The target is a DUF1858 domain-containing protein.

Target sequence: MIKITSETKLSDILKEYPWLKDELVKISPKFKMLKTPIAKVMMRKVDISKMSKISEIDVNTIITKLNELIESHNNEN

Starting binder, a nanobody numbered sequentially along its chain: QVQLVESGGGLVQPGGSLRLSCAASGFTSPPLRVGWYRQAPGKQRELVARFIFPGGIDYADSVKGRFTISGDNAKNTVYLQMNSLKPEDTAVYYCNALGFSPLNPDELEDYWGQGTQVTVSS

The predicted pose of the binder on its target:
Amino acid sequence: MIKITSETKLSDILKEYPWLKDELVKISPKFKMLKTPIAKVMMRKVDISKMSKISEIDVNTIITKLNELIESHNNEN
Amino acid sequence: QVQLVESGGGLVQPGGSLRLSCAASGFTSPPLRVGWYRQAPGKQRELVARFIFPGGIDYADSVKGRFTISGDNAKNTVYLQMNSLKPEDTAVYYCNALGFSPLNPDELEDYWGQGTQVTVSS
Repeated sequence: MIKITSETKLSDILKEYPWLKDELVKISPKFKMLKTPIAKVMMRKVDISKMSKISEIDVNTIITKLNELIESHNNEN
Repeated sequence: QVQLVESGGGLVQPGGSLRLSCAASGFTSPPLRVGWYRQAPGKQRELVARFIFPGGIDYADSVKGRFTISGDNAKNTVYLQMNSLKPEDTAVYYCNALGFSPLNPDELEDYWGQGTQVTVSS
């Protein structure tokens, strides 16, 4: 289980939790773009701090929600 | 370098429709957030609609169900379809993009168009 910080890249999160893309697509079909070649390149450049800037959601909220989703998935396995 | 050029504004009667276009050039990678803001005289600029990587779309409550944001990657263009227009929609509409700087490729920068006037008047 990796420690997610403001400097953690989206690509590193999805490498550790490869199932996360599929769970996000279940939440909304809009996340299908994460499986595209363009998104793979962008995810290497985007960390949580950049996600915070583009979404206008604070870093701690984003990290908390990611950890909740990961823990929820692990409890079902 | 990076340019955003809006078009499609004009004068329209209440209940009418307009389609705004924002043509983008000069980016070396797709923007992470792109969309539309508006500013009426004497008011602060407000969000209308925006696309947020990796797939989010935000609409202002006042335009939900009436306005639709869309894009055409082949033309590097973002659109705003505005239906059921009201006098309250009268404003200058600005295209905005938040993307990686061509000069400083690890930095995100905001880019703004010059704006296009939309006037809804009976």

All the structures and outcomes described here come from computation, and none has been measured in an experiment.

## Mutant 1: P54L

Our model suggests that P54L, in the binder's CDR2, enhances recognition of the target. The original proline rests against the target's F31, M33 and L34. Leucine keeps M33 and L34 and trades F31 for M51, so its longer nonpolar side chain probably reaches further into this greasy helical patch. This mutant becomes the parent, the design on which the next swap is made.

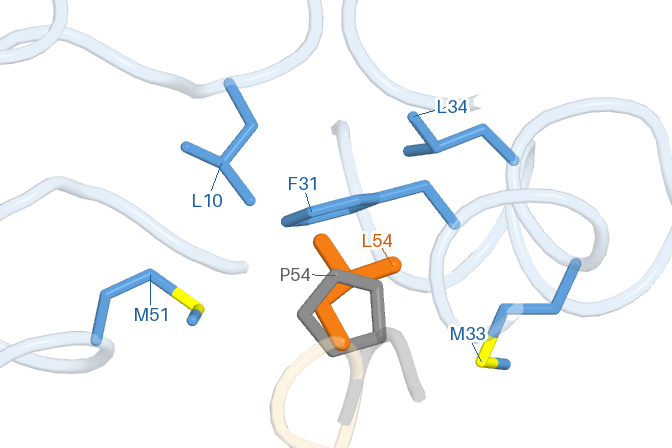
P54L is shown with the old side chain in gray, the new one in orange, and target residues L10, F31, M33, L34 and M51 in blue. These views use one predicted model apiece and draw its polar contacts as dashes; the text follows the consensus of the predictions, so the two can differ.

## Mutant 2: D106N

Within the binder, the D106N change in CDR3 leaves predicted affinity about the same. Both residues make a backbone hydrogen bond to the target's K50. Asparagine is close to aspartate in size and shape, which may be all this contact requires. The parent keeps D106.

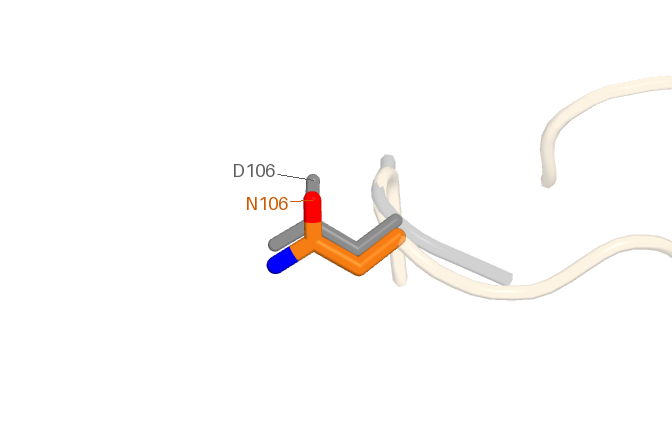
D106N is shown with no target residue near enough to draw.

## Mutant 3: L32K/I52V

Think of L32K/I52V as a predicted upgrade to binding. In CDR1, K32 lies against the target's M42 and I54 as leucine did, presumably using the nonpolar stem of lysine, but gives up V46. In CDR2, the smaller V52 holds on to the target's I54 and releases S55.

The neighbors adjust too. Binder F53 moves from the target's A39 and I54 to M43. Binder R33 stops leaning on the target's I54 but gains a hydrogen bond to the K53 backbone, and binder P105 gains a backbone hydrogen bond to the target's K45. The benefit may lie in this resettling, and neither swap can be credited alone. Both enter the parent.

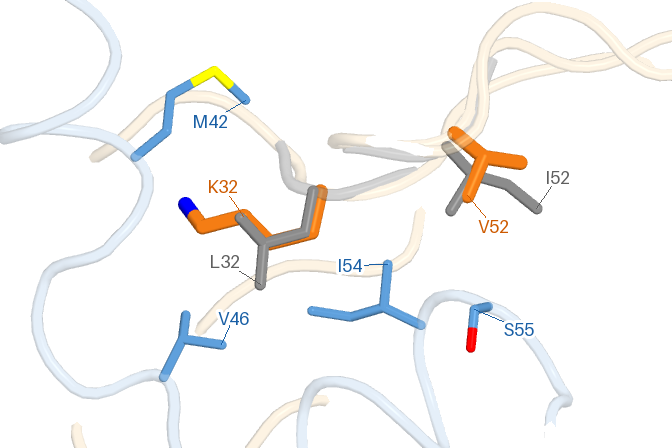
L32K/I52V is shown beside target residues M42, V46, I54 and S55.

## Mutant 4: D106Y

Our model suggests that D106Y severely hinders recognition of the target. In the current parent, D106 forms a salt bridge with the target's K45 as well as its backbone hydrogen bond to K50. With tyrosine, the model finds no reliable arrangement of the complex. A bulky, uncharged ring seems a poor substitute for a small carboxylate beside these lysines, and the swap is dropped.

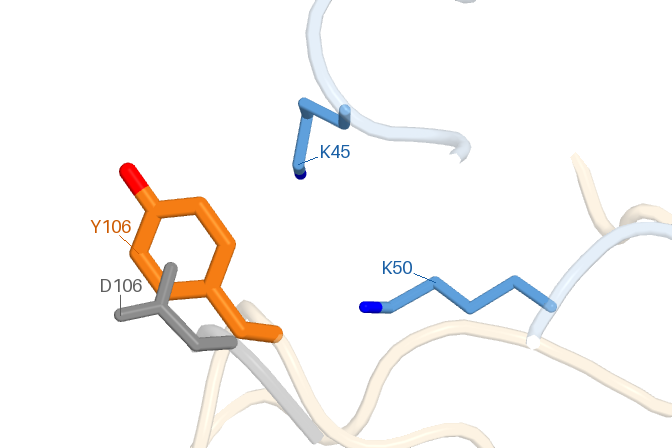
D106Y is shown with target residues K45 and K50.

## Mutant 5: D106Q

Within the binder, the D106Q change sharply decreases predicted affinity. Glutamine loses the salt bridge to the target's K45 and only grazes K50. Binder P105 also loses its bond to K45, while binder F53 and L54 slip off the target's M43 and F31, respectively. Binder L108 does gain contact with the target's K53.

Since asparagine was tolerated, side-chain length may matter here as well as charge, although that test used an earlier parent without the salt bridge. D106 stays.

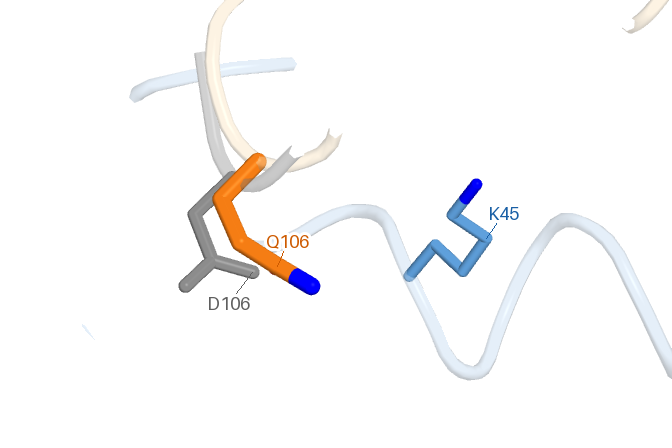
D106Q is shown next to target residue K45.

## Mutant 6: F53V/F100T

Think of F53V/F100T as a major downgrade to predicted binding. In the parent, F53 of CDR2 sits among the target's M33, M42 and M43, while F100 of CDR3 covers K45, V46 and K50. Aromatic rings suit both flexible methionines and the stems of lysines. The mutant yields no convincing complex, plausibly because the smaller residues cannot cover these surfaces, though the loss cannot be divided between the swaps. Both phenylalanines remain.

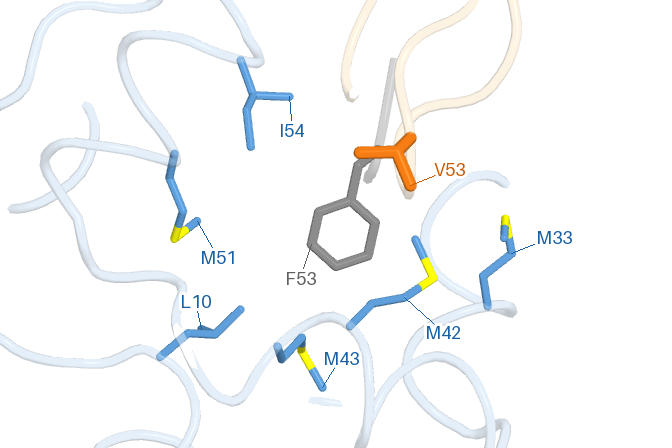
F53V is shown among target residues including M33, M42 and M43.

## Mutant 7: P31N/G56D

Our model suggests that P31N/G56D greatly hinders recognition of the target. In the parent, P31 of CDR1 only brushes the target's M42, and G56 of CDR2 only brushes K30, yet the mutant cannot be placed on the target with any certainty. Such light contacts do not explain the result. Proline's rigidity or glycine's backbone freedom may help shape these loops. Neither swap is kept.

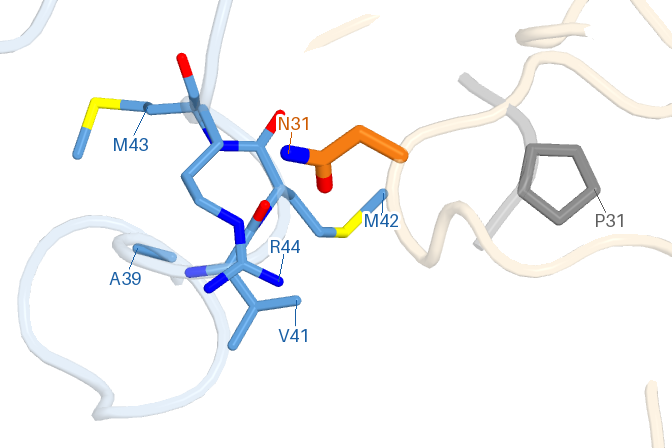
P31N, laid onto the parent's pose, is shown near target residues A39, V41, M42, M43 and R44.

## Mutant 8: L54I/L98M

Within the binder, the L54I/L98M change decreases predicted affinity by a wide margin. The parent's L54 meets the target's F31, M33, L34 and M51, and isoleucine misses M33. In CDR3, M98 touches the target's K53 and I54 just as leucine does.

Elsewhere, binder V52 leaves the target's I54, binder F53 leaves M33, and binder L108 loses its backbone bond to the target's K53. New contacts, including hydrogen bonds from binder K32 to the target's M42 backbone and from binder Y37 to the target's E56, do not compensate. Isoleucine branches closer to the backbone and may unsettle CDR2, but either swap could be responsible. The parent is unchanged.

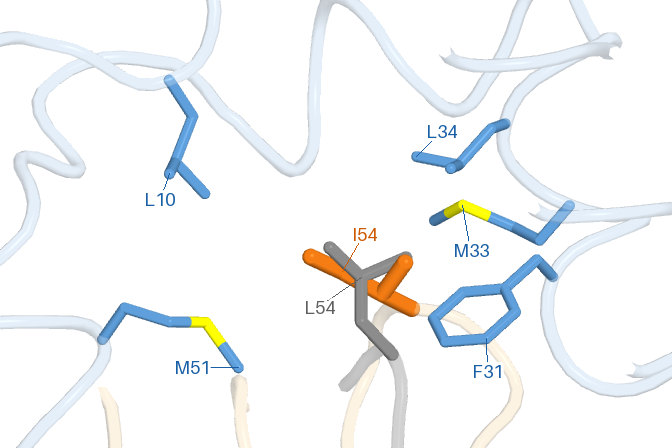
L54I is shown with target residues L10, F31, M33, L34 and M51.

## Mutant 9: R50E

Think of R50E as a steep downgrade to predicted binding. R50, in the binder's CDR2, forms a salt bridge with the target's E56, and with glutamate the model settles on no dependable binding mode. The likely cause is that the swap replaces an attraction with two negative charges facing each other. R50 is retained.

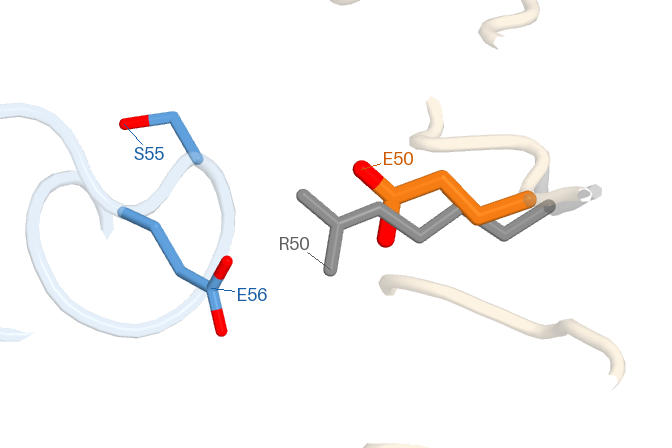
R50E, laid onto the parent's pose, is shown with target residues S55 and E56.

## Mutant 10: R33K

Our model suggests that R33K strongly hinders recognition of the target. R33, in CDR1, forms a salt bridge with the target's E56 and hydrogen bonds to the backbone of its K53 and I54. Lysine preserves the charge but gives no trustworthy complex. Arginine's broad guanidinium group can serve several acceptors at once, which lysine's single amine probably cannot match. R33 stays.

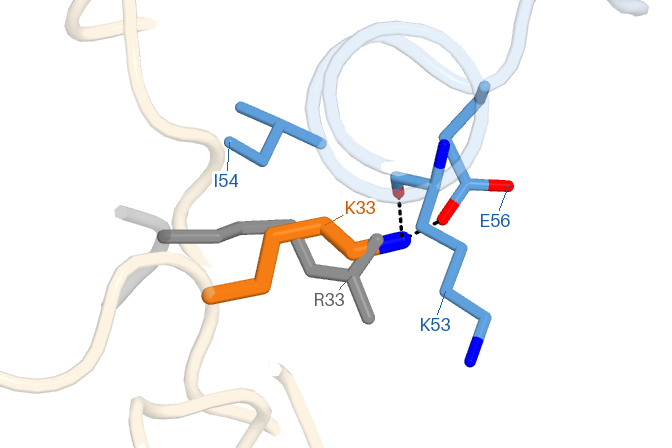
R33K is shown with target residues K53, I54 and E56.

## Mutant 11: R33N/G55M

Within the binder, the R33N/G55M change greatly decreases predicted affinity. N33 touches the target's I54 and still bonds to its backbone, but the links to K53 and E56 disappear. In CDR2, where G55 only skims the target's K30, methionine spreads across K30, F31, M51 and S55.

Among other shifts, binder L54 moves off the target's F31 and M51 toward M43, and binder K32 leaves the target's M42. The methionine may therefore displace its neighbor more than it adds coverage. Losing arginine is also a likely cost, given R33K, but the effects cannot be separated. Both swaps are dropped.

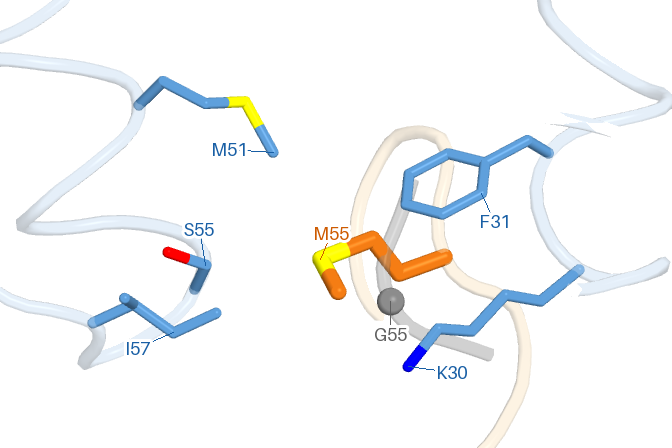
G55M is shown with target residues K30, F31, M51, S55 and I57.

## Mutant 12: L98S

Think of L98S as a large downgrade to predicted binding. Binder L98 nestles against the target's K53 and I54, and serine leaves the model unsure how the proteins meet. A small, polar side chain probably leaves this nonpolar surface uncovered. The parent keeps L98.

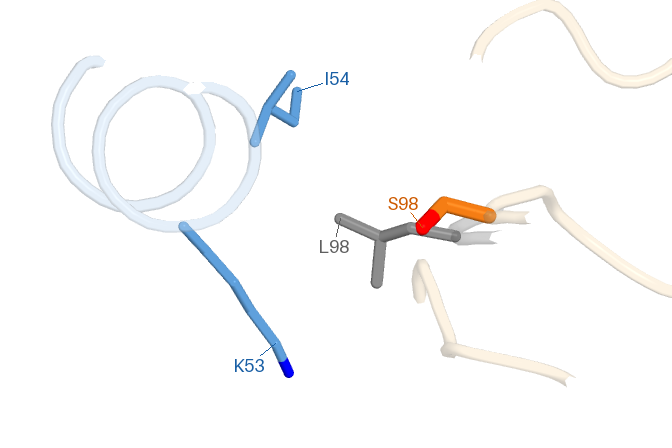
L98S, laid onto the parent's pose, is shown with target residues K53 and I54.

## Mutant 13: L108E

Our model suggests that L108E badly hinders recognition of the target. L108, in CDR3, lies against the target's K50 and I54 and makes a backbone hydrogen bond to K53. Glutamate might seem a good partner for those lysines, but no credible complex emerges. The site appears to favor nonpolar contact, and burying a charge beside the target's I54 would be costly. L108 remains.

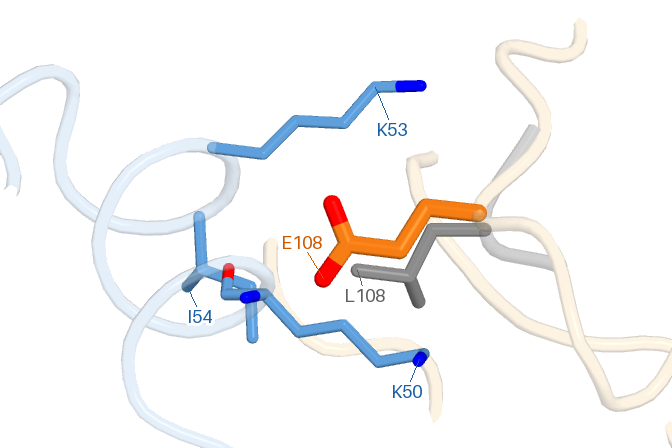
L108E, laid onto the parent's pose, is shown with target residues K50, K53 and I54.

## Mutant 14: L54T

Within the binder, the L54T change sharply decreases predicted affinity. Threonine still touches the target's F31, L34 and M51. It bonds to the K30 backbone and replaces leucine's nonpolar contact with M33 by a hydrogen bond between backbones. Binder G55 and K32 also gain hydrogen bonds, to the target's K30 and M42.

However, binder V52 loses the target's I54 and binder F53 loses M33, just as in the mutant carrying isoleucine, which also branches near the backbone. Added hydrogen bonds apparently cannot replace a close nonpolar fit. L54 stays.

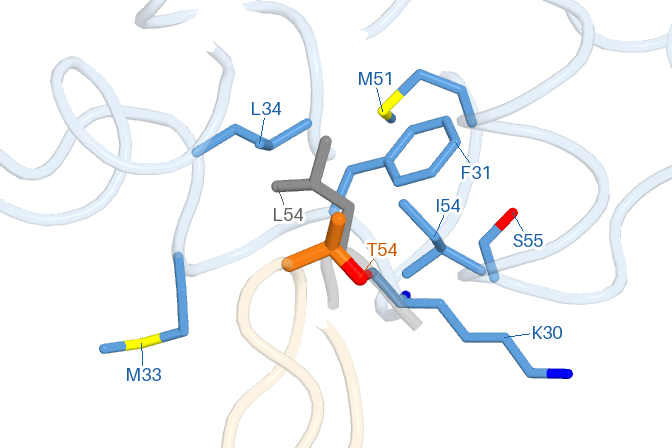
L54T is shown among target residues including K30, F31, M33, L34 and M51.

## Mutant 15: L54R

Think of L54R as a severe downgrade to predicted binding. Where leucine fits among the target's F31, M33, L34 and M51, arginine produces no well-defined complex. Its length and charge both seem ill suited to this hydrophobic patch, and the parent again keeps leucine.

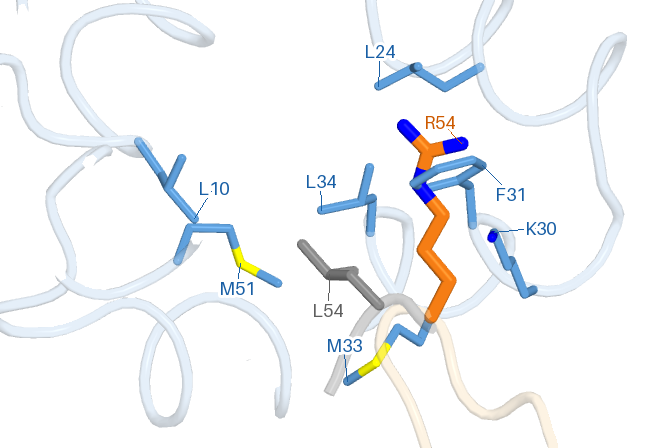
L54R, laid onto the parent's pose, is shown among target residues including F31, M33, L34 and M51.

## Mutant 16: V34I

Our model suggests that V34I enhances recognition of the target. Neither valine nor isoleucine at this CDR1 position makes steady contact with the target, but nearby binder K32 gains a hydrogen bond to the target's M42 backbone. The larger side chain may adjust how the loop sits. That bond also appears in mutants that fare much worse, so it is unlikely to be the whole explanation. V34I is carried forward.

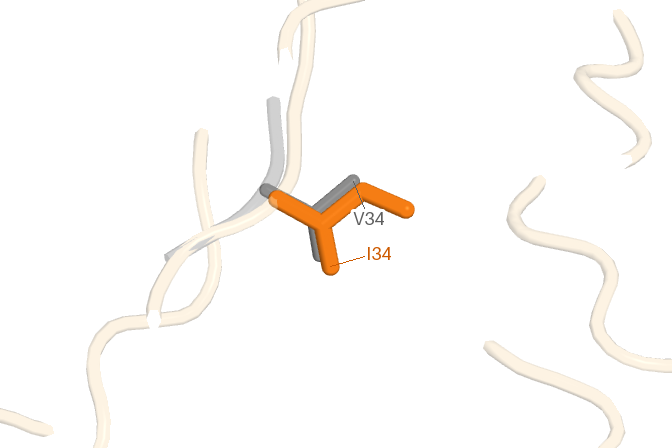
V34I is shown with no target residue within drawing range.

## What the predictions favor

The best design overall carries L32K/V34I/I52V/P54L. It is predicted to bind far better than the starting nanobody, and its interface is modelled with confidence.

Final sequence: QVQLVESGGGLVQPGGSLRLSCAASGFTSPPKRIGWYRQAPGKQRELVARFVFLGGIDYADSVKGRFTISGDNAKNTVYLQMNSLKPEDTAVYYCNALGFSPLNPDELEDYWGQGTQVTVSS

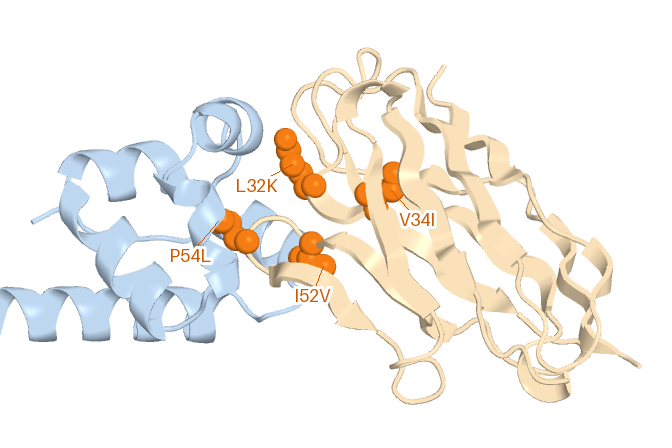
The final complex is shown with the target in pale blue, the binder in pale orange, and the side chains that differ from the start as orange spheres.

The predictions favor close nonpolar coverage of the target's helices. Leucine is the best residue tried at binder position 54, against the target's F31, M33, L34 and M51, with an aromatic F53 beside it on the target's M33, M42 and M43. Binder K32, V52, L98 and L108 gather around the target's I54, and binder F100 covers the target's K45 and K50. Behind these contacts, isoleucine is preferred to valine at binder position 34.

Charged contacts need to be specific. The models favor arginines at binder positions 33 and 50 for the target's E56, with R33 also bonding to the target's backbone. They favor a short residue at binder position 106, where aspartate pairs with the target's K45.

The predictions disfavor polar or charged replacements for the binder's leucines at 54, 98 and 108, a longer side chain at 106, an acid facing the target's E56, and even lysine in place of binder R33. Shrinking binder F53 and F100 together, or replacing binder P31 and G56 together, is also best avoided.